A phenylalanine on a loop of the target, a bacterial transcriptional repressor, is the most distinctive residue of this site. A tyrosine and prolines lie nearby, and lysine and arginine add positive charge. The binder is a helical miniprotein of 86 residues. All structures and effects on binding are computed, and however plausible, none has been measured.

Target sequence: MSCEDETAELLRQGGHKVTPQRLLILRALRHANGHVTAARIAEEVREQYPFVDVSTVYRTLDVLKRMRLVTGTDMGAGDAVFEWAAPRPHHHLICASCGDVAELGHSYLECLAERIRTDFEFAPDLHHFAIFGLCKECRGAESADDDAP

Starting binder sequence: NYLEKLAEEVFDEDEKEAFSNVIKQIEKAKNGELSKEEFLKLLKFSANYYYDYRKLGDEYGEKMGEIAYELLKIVIKLYIEFLKKQ

The binder's second and third helices meet the target loop running from Tyr49 to Asp53, which holds that phenylalanine, Phe51. The third helix also reaches target Val18, Thr19 and Pro20. Each design makes one replacement in the template, the best binder so far, and is compared with it.

The first design has asparagine in place of binder Asp52, which rests against target Pro20 and Tyr49 and hydrogen-bonds to the tyrosine. Predicted affinity falls sharply. No reliable bound arrangement emerges. Since the two side chains are similar in shape, the charged carboxylate may be what matters, perhaps as the better hydrogen-bond acceptor.

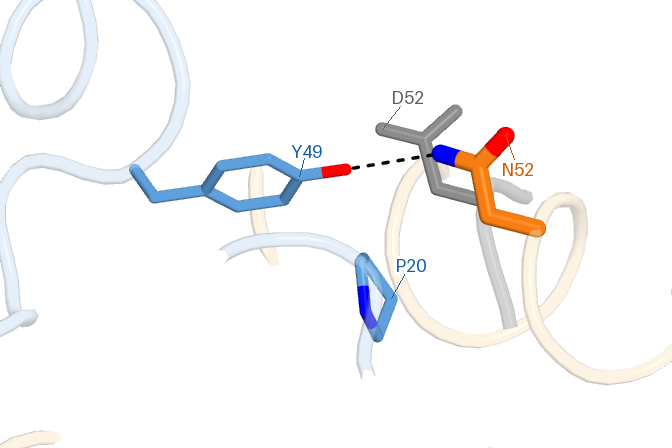
Asparagine in place of binder Asp52 near target Pro20 and Tyr49, with the old side chain gray, the new one orange and target residues blue. Throughout, dashed lines are the polar contacts of just the one model drawn; the text goes by what most predictions agree on, which may be fewer bonds.

Binder Leu42 lies against target Phe51. With phenylalanine in its place, the modelled interaction gets weaker. The new ring still touches Phe51, but binder Lys44 and Asn48 lose hydrogen bonds to the target backbone, and contacts gained at target Lys17 and Arg59 do not compensate. The extra bulk probably shifts the third helix.

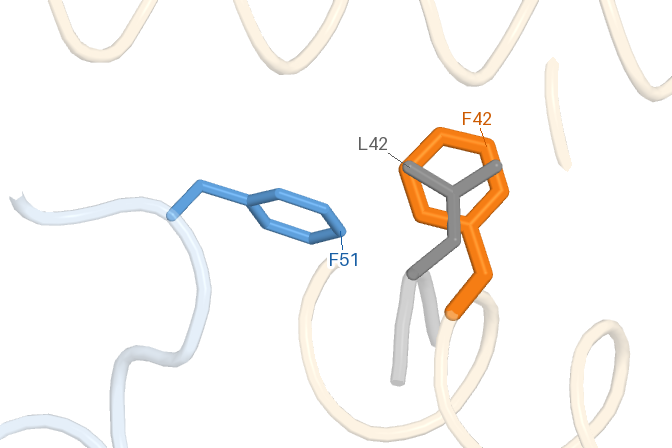
Phenylalanine in place of binder Leu42, beside target Phe51.

Phenylalanine in place of binder Val22 alters another neighbor of target Phe51. This design is much less likely to bind, by the model. Its position on the target is uncertain, and a plausible reason is that the ring crowds the space Phe51 occupies.

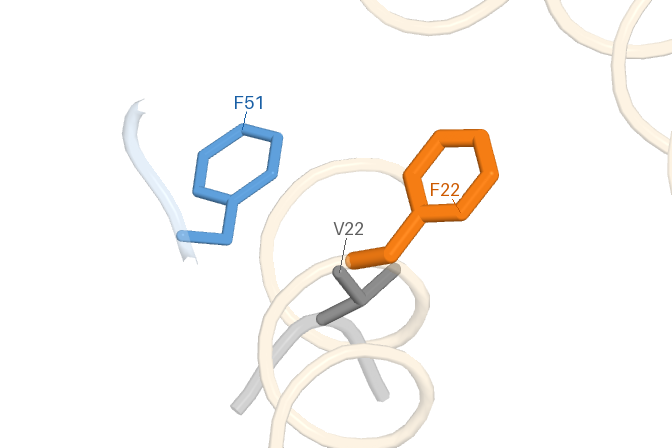
Phenylalanine in place of binder Val22, with target Phe51.

Next comes arginine in place of binder Tyr49, which only grazes target Gln21 and Tyr49. A large drop in predicted affinity follows. The model cannot place this binder with confidence. A flexible, charged chain may suit this largely uncharged patch poorly compared with an aromatic ring.

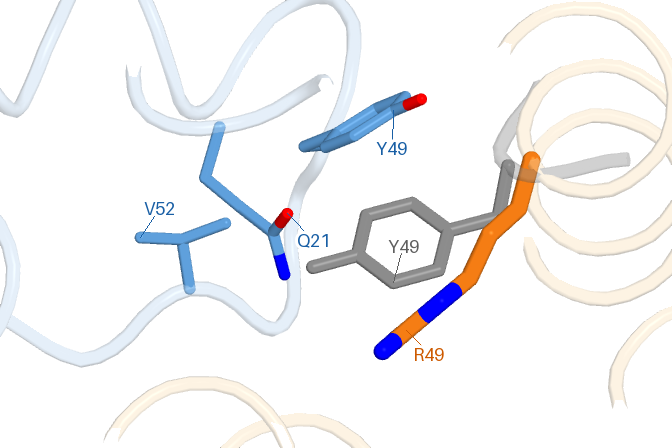
Arginine in place of binder Tyr49, near target Gln21, Tyr49 and Val52.

Binder Asn48 hydrogen-bonds to the backbone of target Gln48 and leans on target Tyr49. Aspartate in place of Asn48 makes the modelled interaction stronger. The aspartate hydrogen-bonds to Gln48, while binder Lys44 loses its backbone bond and binder Asp52 its packing against Tyr49. Added negative charge may suit this arginine- and lysine-bearing site, though the contacts alone do not explain the gain. This design becomes the template.

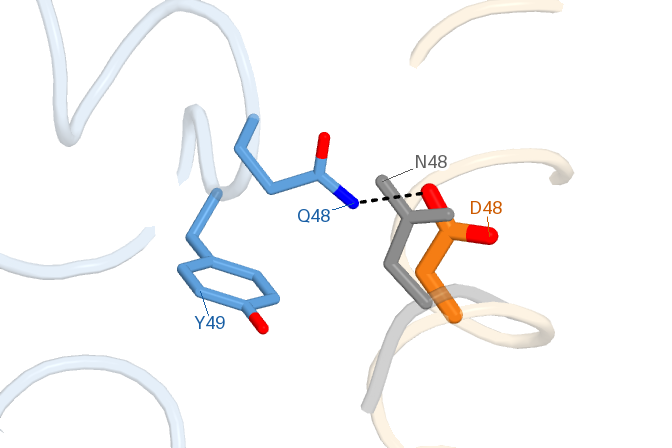
Aspartate in place of binder Asn48, with target Gln48 and Tyr49.

The following design carries tryptophan in place of binder Tyr53, which covers target Thr19 and Pro20. Predicted affinity rises. Tryptophan keeps both partners, and binder Phe45, Tyr49 and Leu56 now reach target Val52, Pro20 and Thr19, respectively. Binder Val22 leaves Phe51 and Asp48 loses its hydrogen bond, but the broader ring seems to seat the third helix better. The template now holds both Asp48 and Trp53.

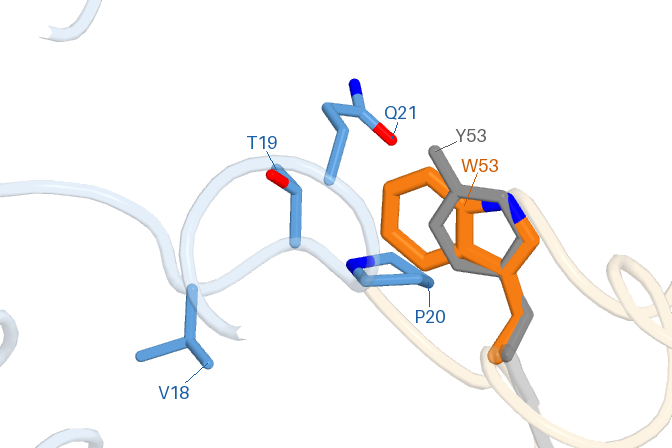
Tryptophan in place of binder Tyr53, beside target Val18, Thr19, Pro20 and Gln21.

In this template, binder Tyr49 contacts target Pro20 and Tyr49 and hydrogen-bonds to Gln21. With isoleucine in place of this tyrosine, the design is less likely to bind, by the model. The packing survives, but the bond to Gln21 goes, and binder Ala18 and Phe45 leave target Val52. Taken with the arginine result, this suggests that the position needs a ring with a polar tip.

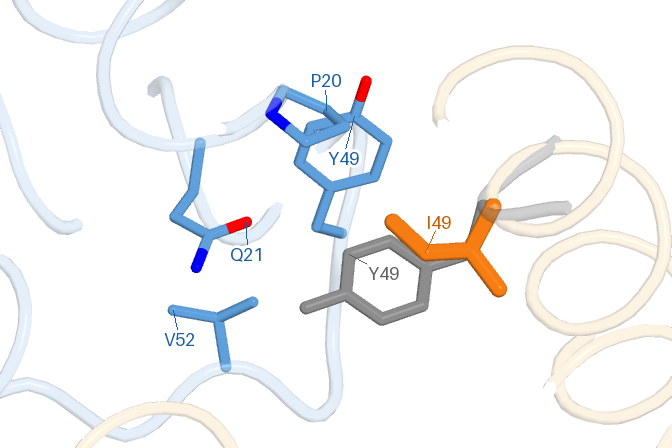
Isoleucine in place of binder Tyr49, among target Pro20, Gln21, Tyr49 and Val52.

Lys77, in the binder's fourth helix, has no lasting contact with the target. Proline in place of Lys77 makes the modelled interaction much weaker. The proline is also out of reach, yet contacts with target Lys17, Pro50 and Val52 are lost elsewhere. Proline lacks the backbone amide hydrogen that a helix needs, so it probably distorts the fold supporting the interface.

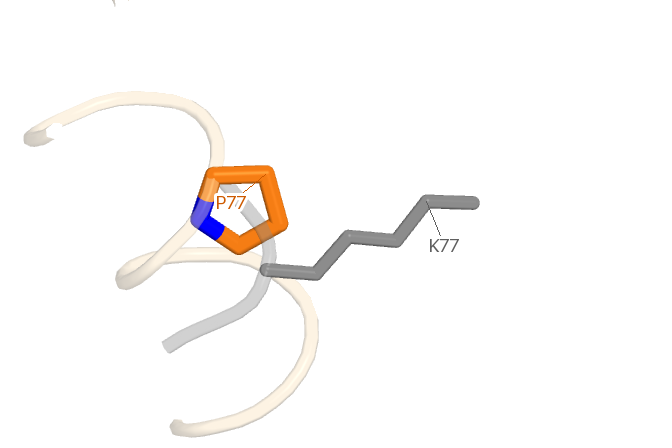
Proline in place of binder Lys77, with no target residue close enough to draw.

Binder Glu17 forms a salt bridge with target Arg59 and a hydrogen bond with Ser55, but also sits against the like-charged Asp53. Isoleucine in place of Glu17 leaves predicted affinity about the same. Only the contact with Asp53 remains, and the salt bridges of binder Asp12 and Glu13 also disappear. Relief of repulsion may offset these losses. The template keeps its glutamate.

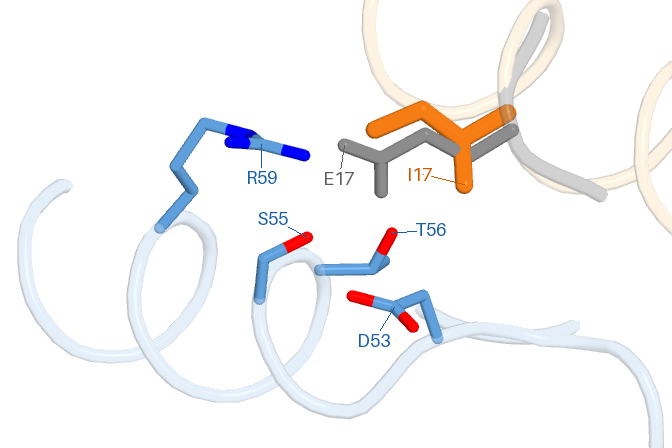
Isoleucine in place of binder Glu17, near target Asp53, Ser55, Thr56 and Arg59.

Another design has asparagine in place of binder Asp12, a loop residue that forms a salt bridge with target Lys17. The modelled interaction is essentially unchanged. Asparagine hardly reaches the lysine, and binder Glu15 loses its bridge to it too, while binder Tyr49 gains contact with target Val52. These charge pairs appear to contribute little, and the replacement is not retained.

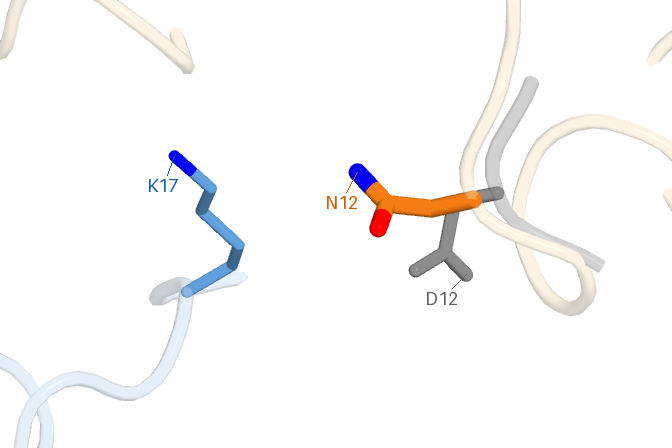
Asparagine in place of binder Asp12, with target Lys17.

Phenylalanine in place of binder Tyr50 removes a hydroxyl from a residue with no stable target contact. Predicted affinity falls. The phenylalanine makes no such contact either, although binder Asp12 and Glu15 lose their bridges to target Lys17. Similar losses are tolerated with Asn12, so they are an incomplete explanation, and the hydroxyl may help to organize the binder itself.

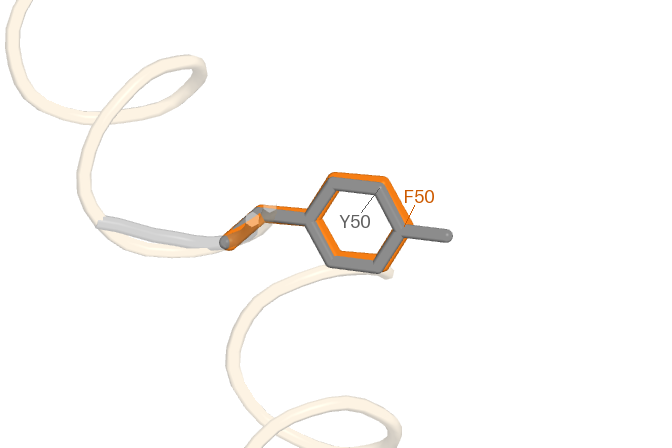
Phenylalanine in place of binder Tyr50, with no target residue near enough to show.

Asn1, at the binder's amino terminus, does not engage the target. With serine in place of Asn1, the design is about as likely to bind, by the model. The contacts stay the same, as is reasonable for a small polar exchange at a chain end, and the template is unchanged.

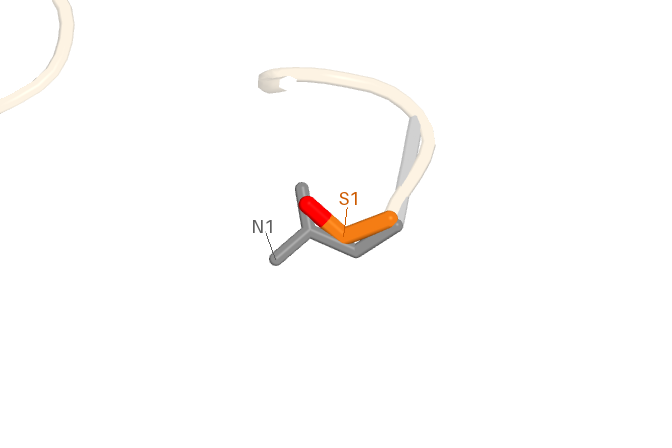
Serine in place of binder Asn1, too far from the target for any of its residues to be drawn.

Binder Glu15 pairs with target Lys17 and hydrogen-bonds to Gln21. Isoleucine in place of Glu15 gives a weaker modelled interaction. It touches target Thr19 but can make neither polar bond, and binder Asp12 also parts from Lys17. Because the lysine bridges seem dispensable with Asn12, the bond to Gln21 may be the more important loss.

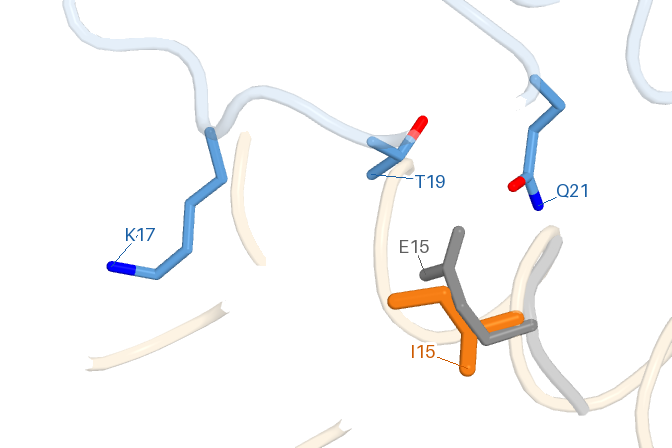
Isoleucine in place of binder Glu15, near target Lys17, Thr19 and Gln21.

Arginine in place of binder Asp48 reverses the charge of a residue that now just brushes target Gln48. The result is a fall in predicted affinity. Arginine lies against target Tyr49, but binder Ala18 and Phe45 lose Val52, and Glu15 loses its salt bridge. The order of aspartate, asparagine and arginine is consistent with a preference for negative charge, although the latter two are compared with aspartate in different templates.

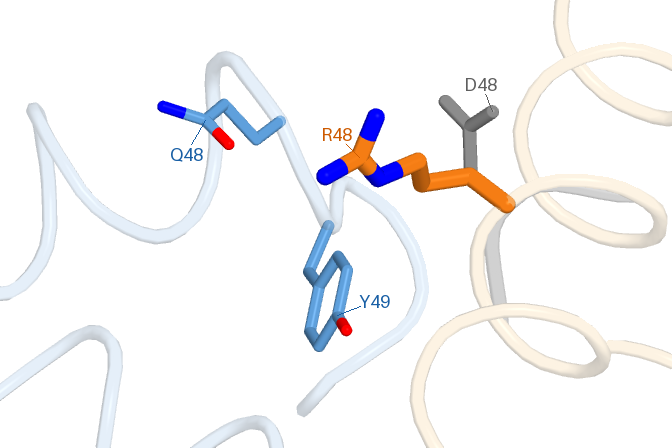
Arginine in place of binder Asp48, beside target Gln48 and Tyr49.

Binder Phe45 spans target Tyr49, Pro50, Phe51 and Val52. Tyrosine in place of Phe45 makes the design far less likely to bind, by the model. The ring loses Val52, as does binder Ala18, and binder Tyr49 comes away from Pro20, despite new polar contacts elsewhere. This snug, nonpolar setting probably has neither room nor a partner for the hydroxyl.

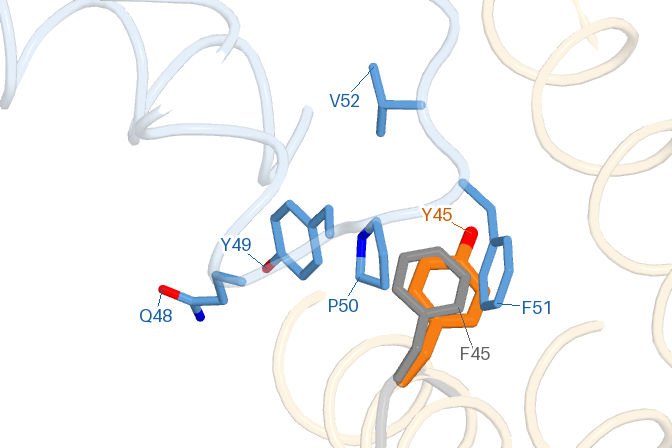
Tyrosine in place of binder Phe45, with target Gln48, Tyr49, Pro50, Phe51 and Val52.

A further design puts aspartate in place of binder Tyr60, which lies against target Lys17. The modelled interaction gets weaker. Despite its opposite charge, aspartate scarcely touches the lysine, and binder Phe45 and Tyr49 lose packing at Val52 and Pro20. The tyrosine's reach and flat surface seem more useful here than a charge on a short side chain.

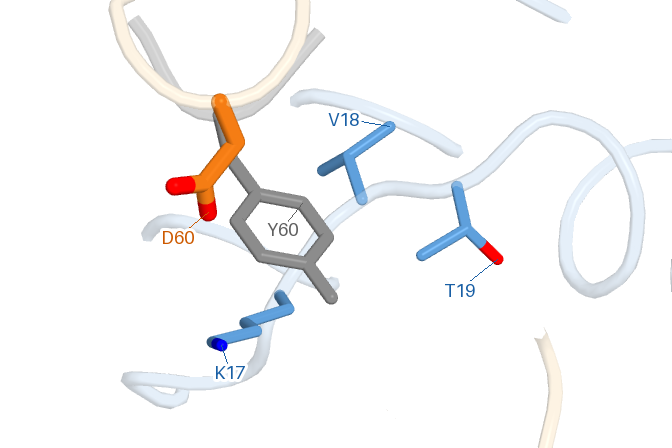
Aspartate in place of binder Tyr60, near target Lys17, Val18 and Thr19.

With leucine in place of binder Trp53, the residue covering target Thr19 and Pro20, predicted affinity falls steeply. Leucine touches only Pro20. Binder Tyr60 picks up Thr19, but contacts with target Gln21, Val52 and Arg59 are lost elsewhere. Together, leucine, tyrosine and tryptophan suggest that this patch rewards a broad aromatic surface.

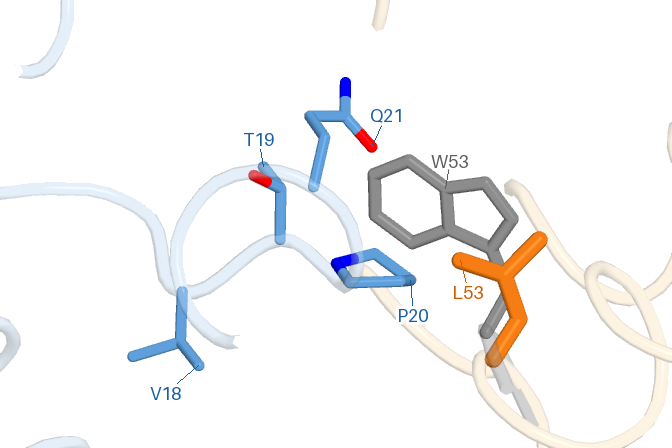
Leucine in place of binder Trp53, beside target Val18, Thr19, Pro20 and Gln21.

Binder Glu13 rests on target Arg59 and forms a salt bridge with it. Alanine in place of Glu13 produces no clear change in the modelled interaction. Alanine barely reaches the arginine, but binder Asp14 and Glu17 still pair with it, which probably makes Glu13 redundant. The template stays as it is.

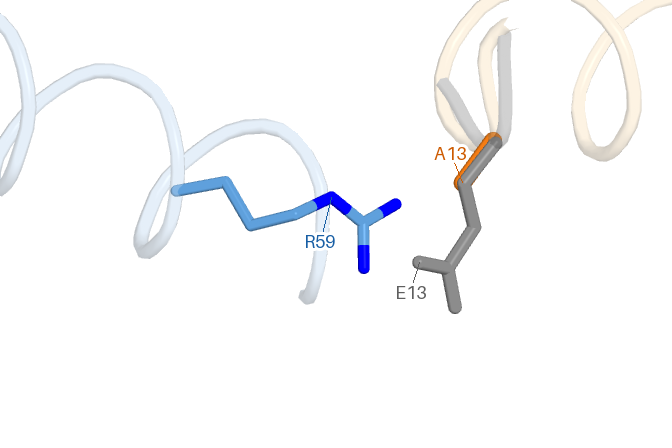
Alanine in place of binder Glu13, with target Arg59.

The best design overall has aspartate in place of Asn48 and tryptophan in place of Tyr53. Its predicted affinity is far above that of the starting binder, and its interface is modelled with confidence.

Final binder sequence: NYLEKLAEEVFDEDEKEAFSNVIKQIEKAKNGELSKEEFLKLLKFSADYYYDWRKLGDEYGEKMGEIAYELLKIVIKLYIEFLKKQ

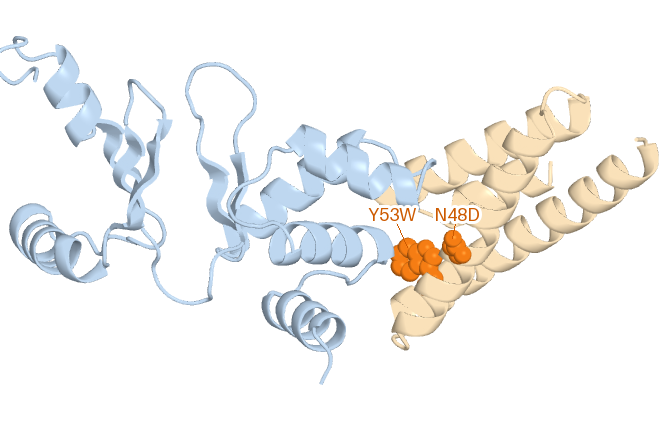
The final complex, with the target pale blue, the binder pale orange and the side chains that differ from the start as orange spheres.

The predictions favor a closely fitted aromatic core on the binder's third helix: phenylalanine at 45 across the target's Tyr49 to Val52 loop, tryptophan at 53 over Thr19 and Pro20, and tyrosine at 49 between Pro20, Gln21 and Tyr49. Near target Phe51, they favor the modest bulk of binder Val22 and Leu42. Aspartate is preferred at binder position 52, where it bonds to target Tyr49, and at 48. Binder Glu15, reaching target Gln21 and Lys17, and Tyr60, against Lys17, are also worth keeping, whereas the acids at 12, 13 and 17 can each be replaced with little predicted effect.

The model disfavors phenylalanine at binder positions 22 and 42, a hydroxyl on Phe45, smaller nonaromatic side chains at 49, 53 and 60, and arginine at 48 or 49. Positions without direct contact need care as well, since the predictions favor keeping the hydroxyl of binder Tyr50 and keeping proline out of the fourth helix.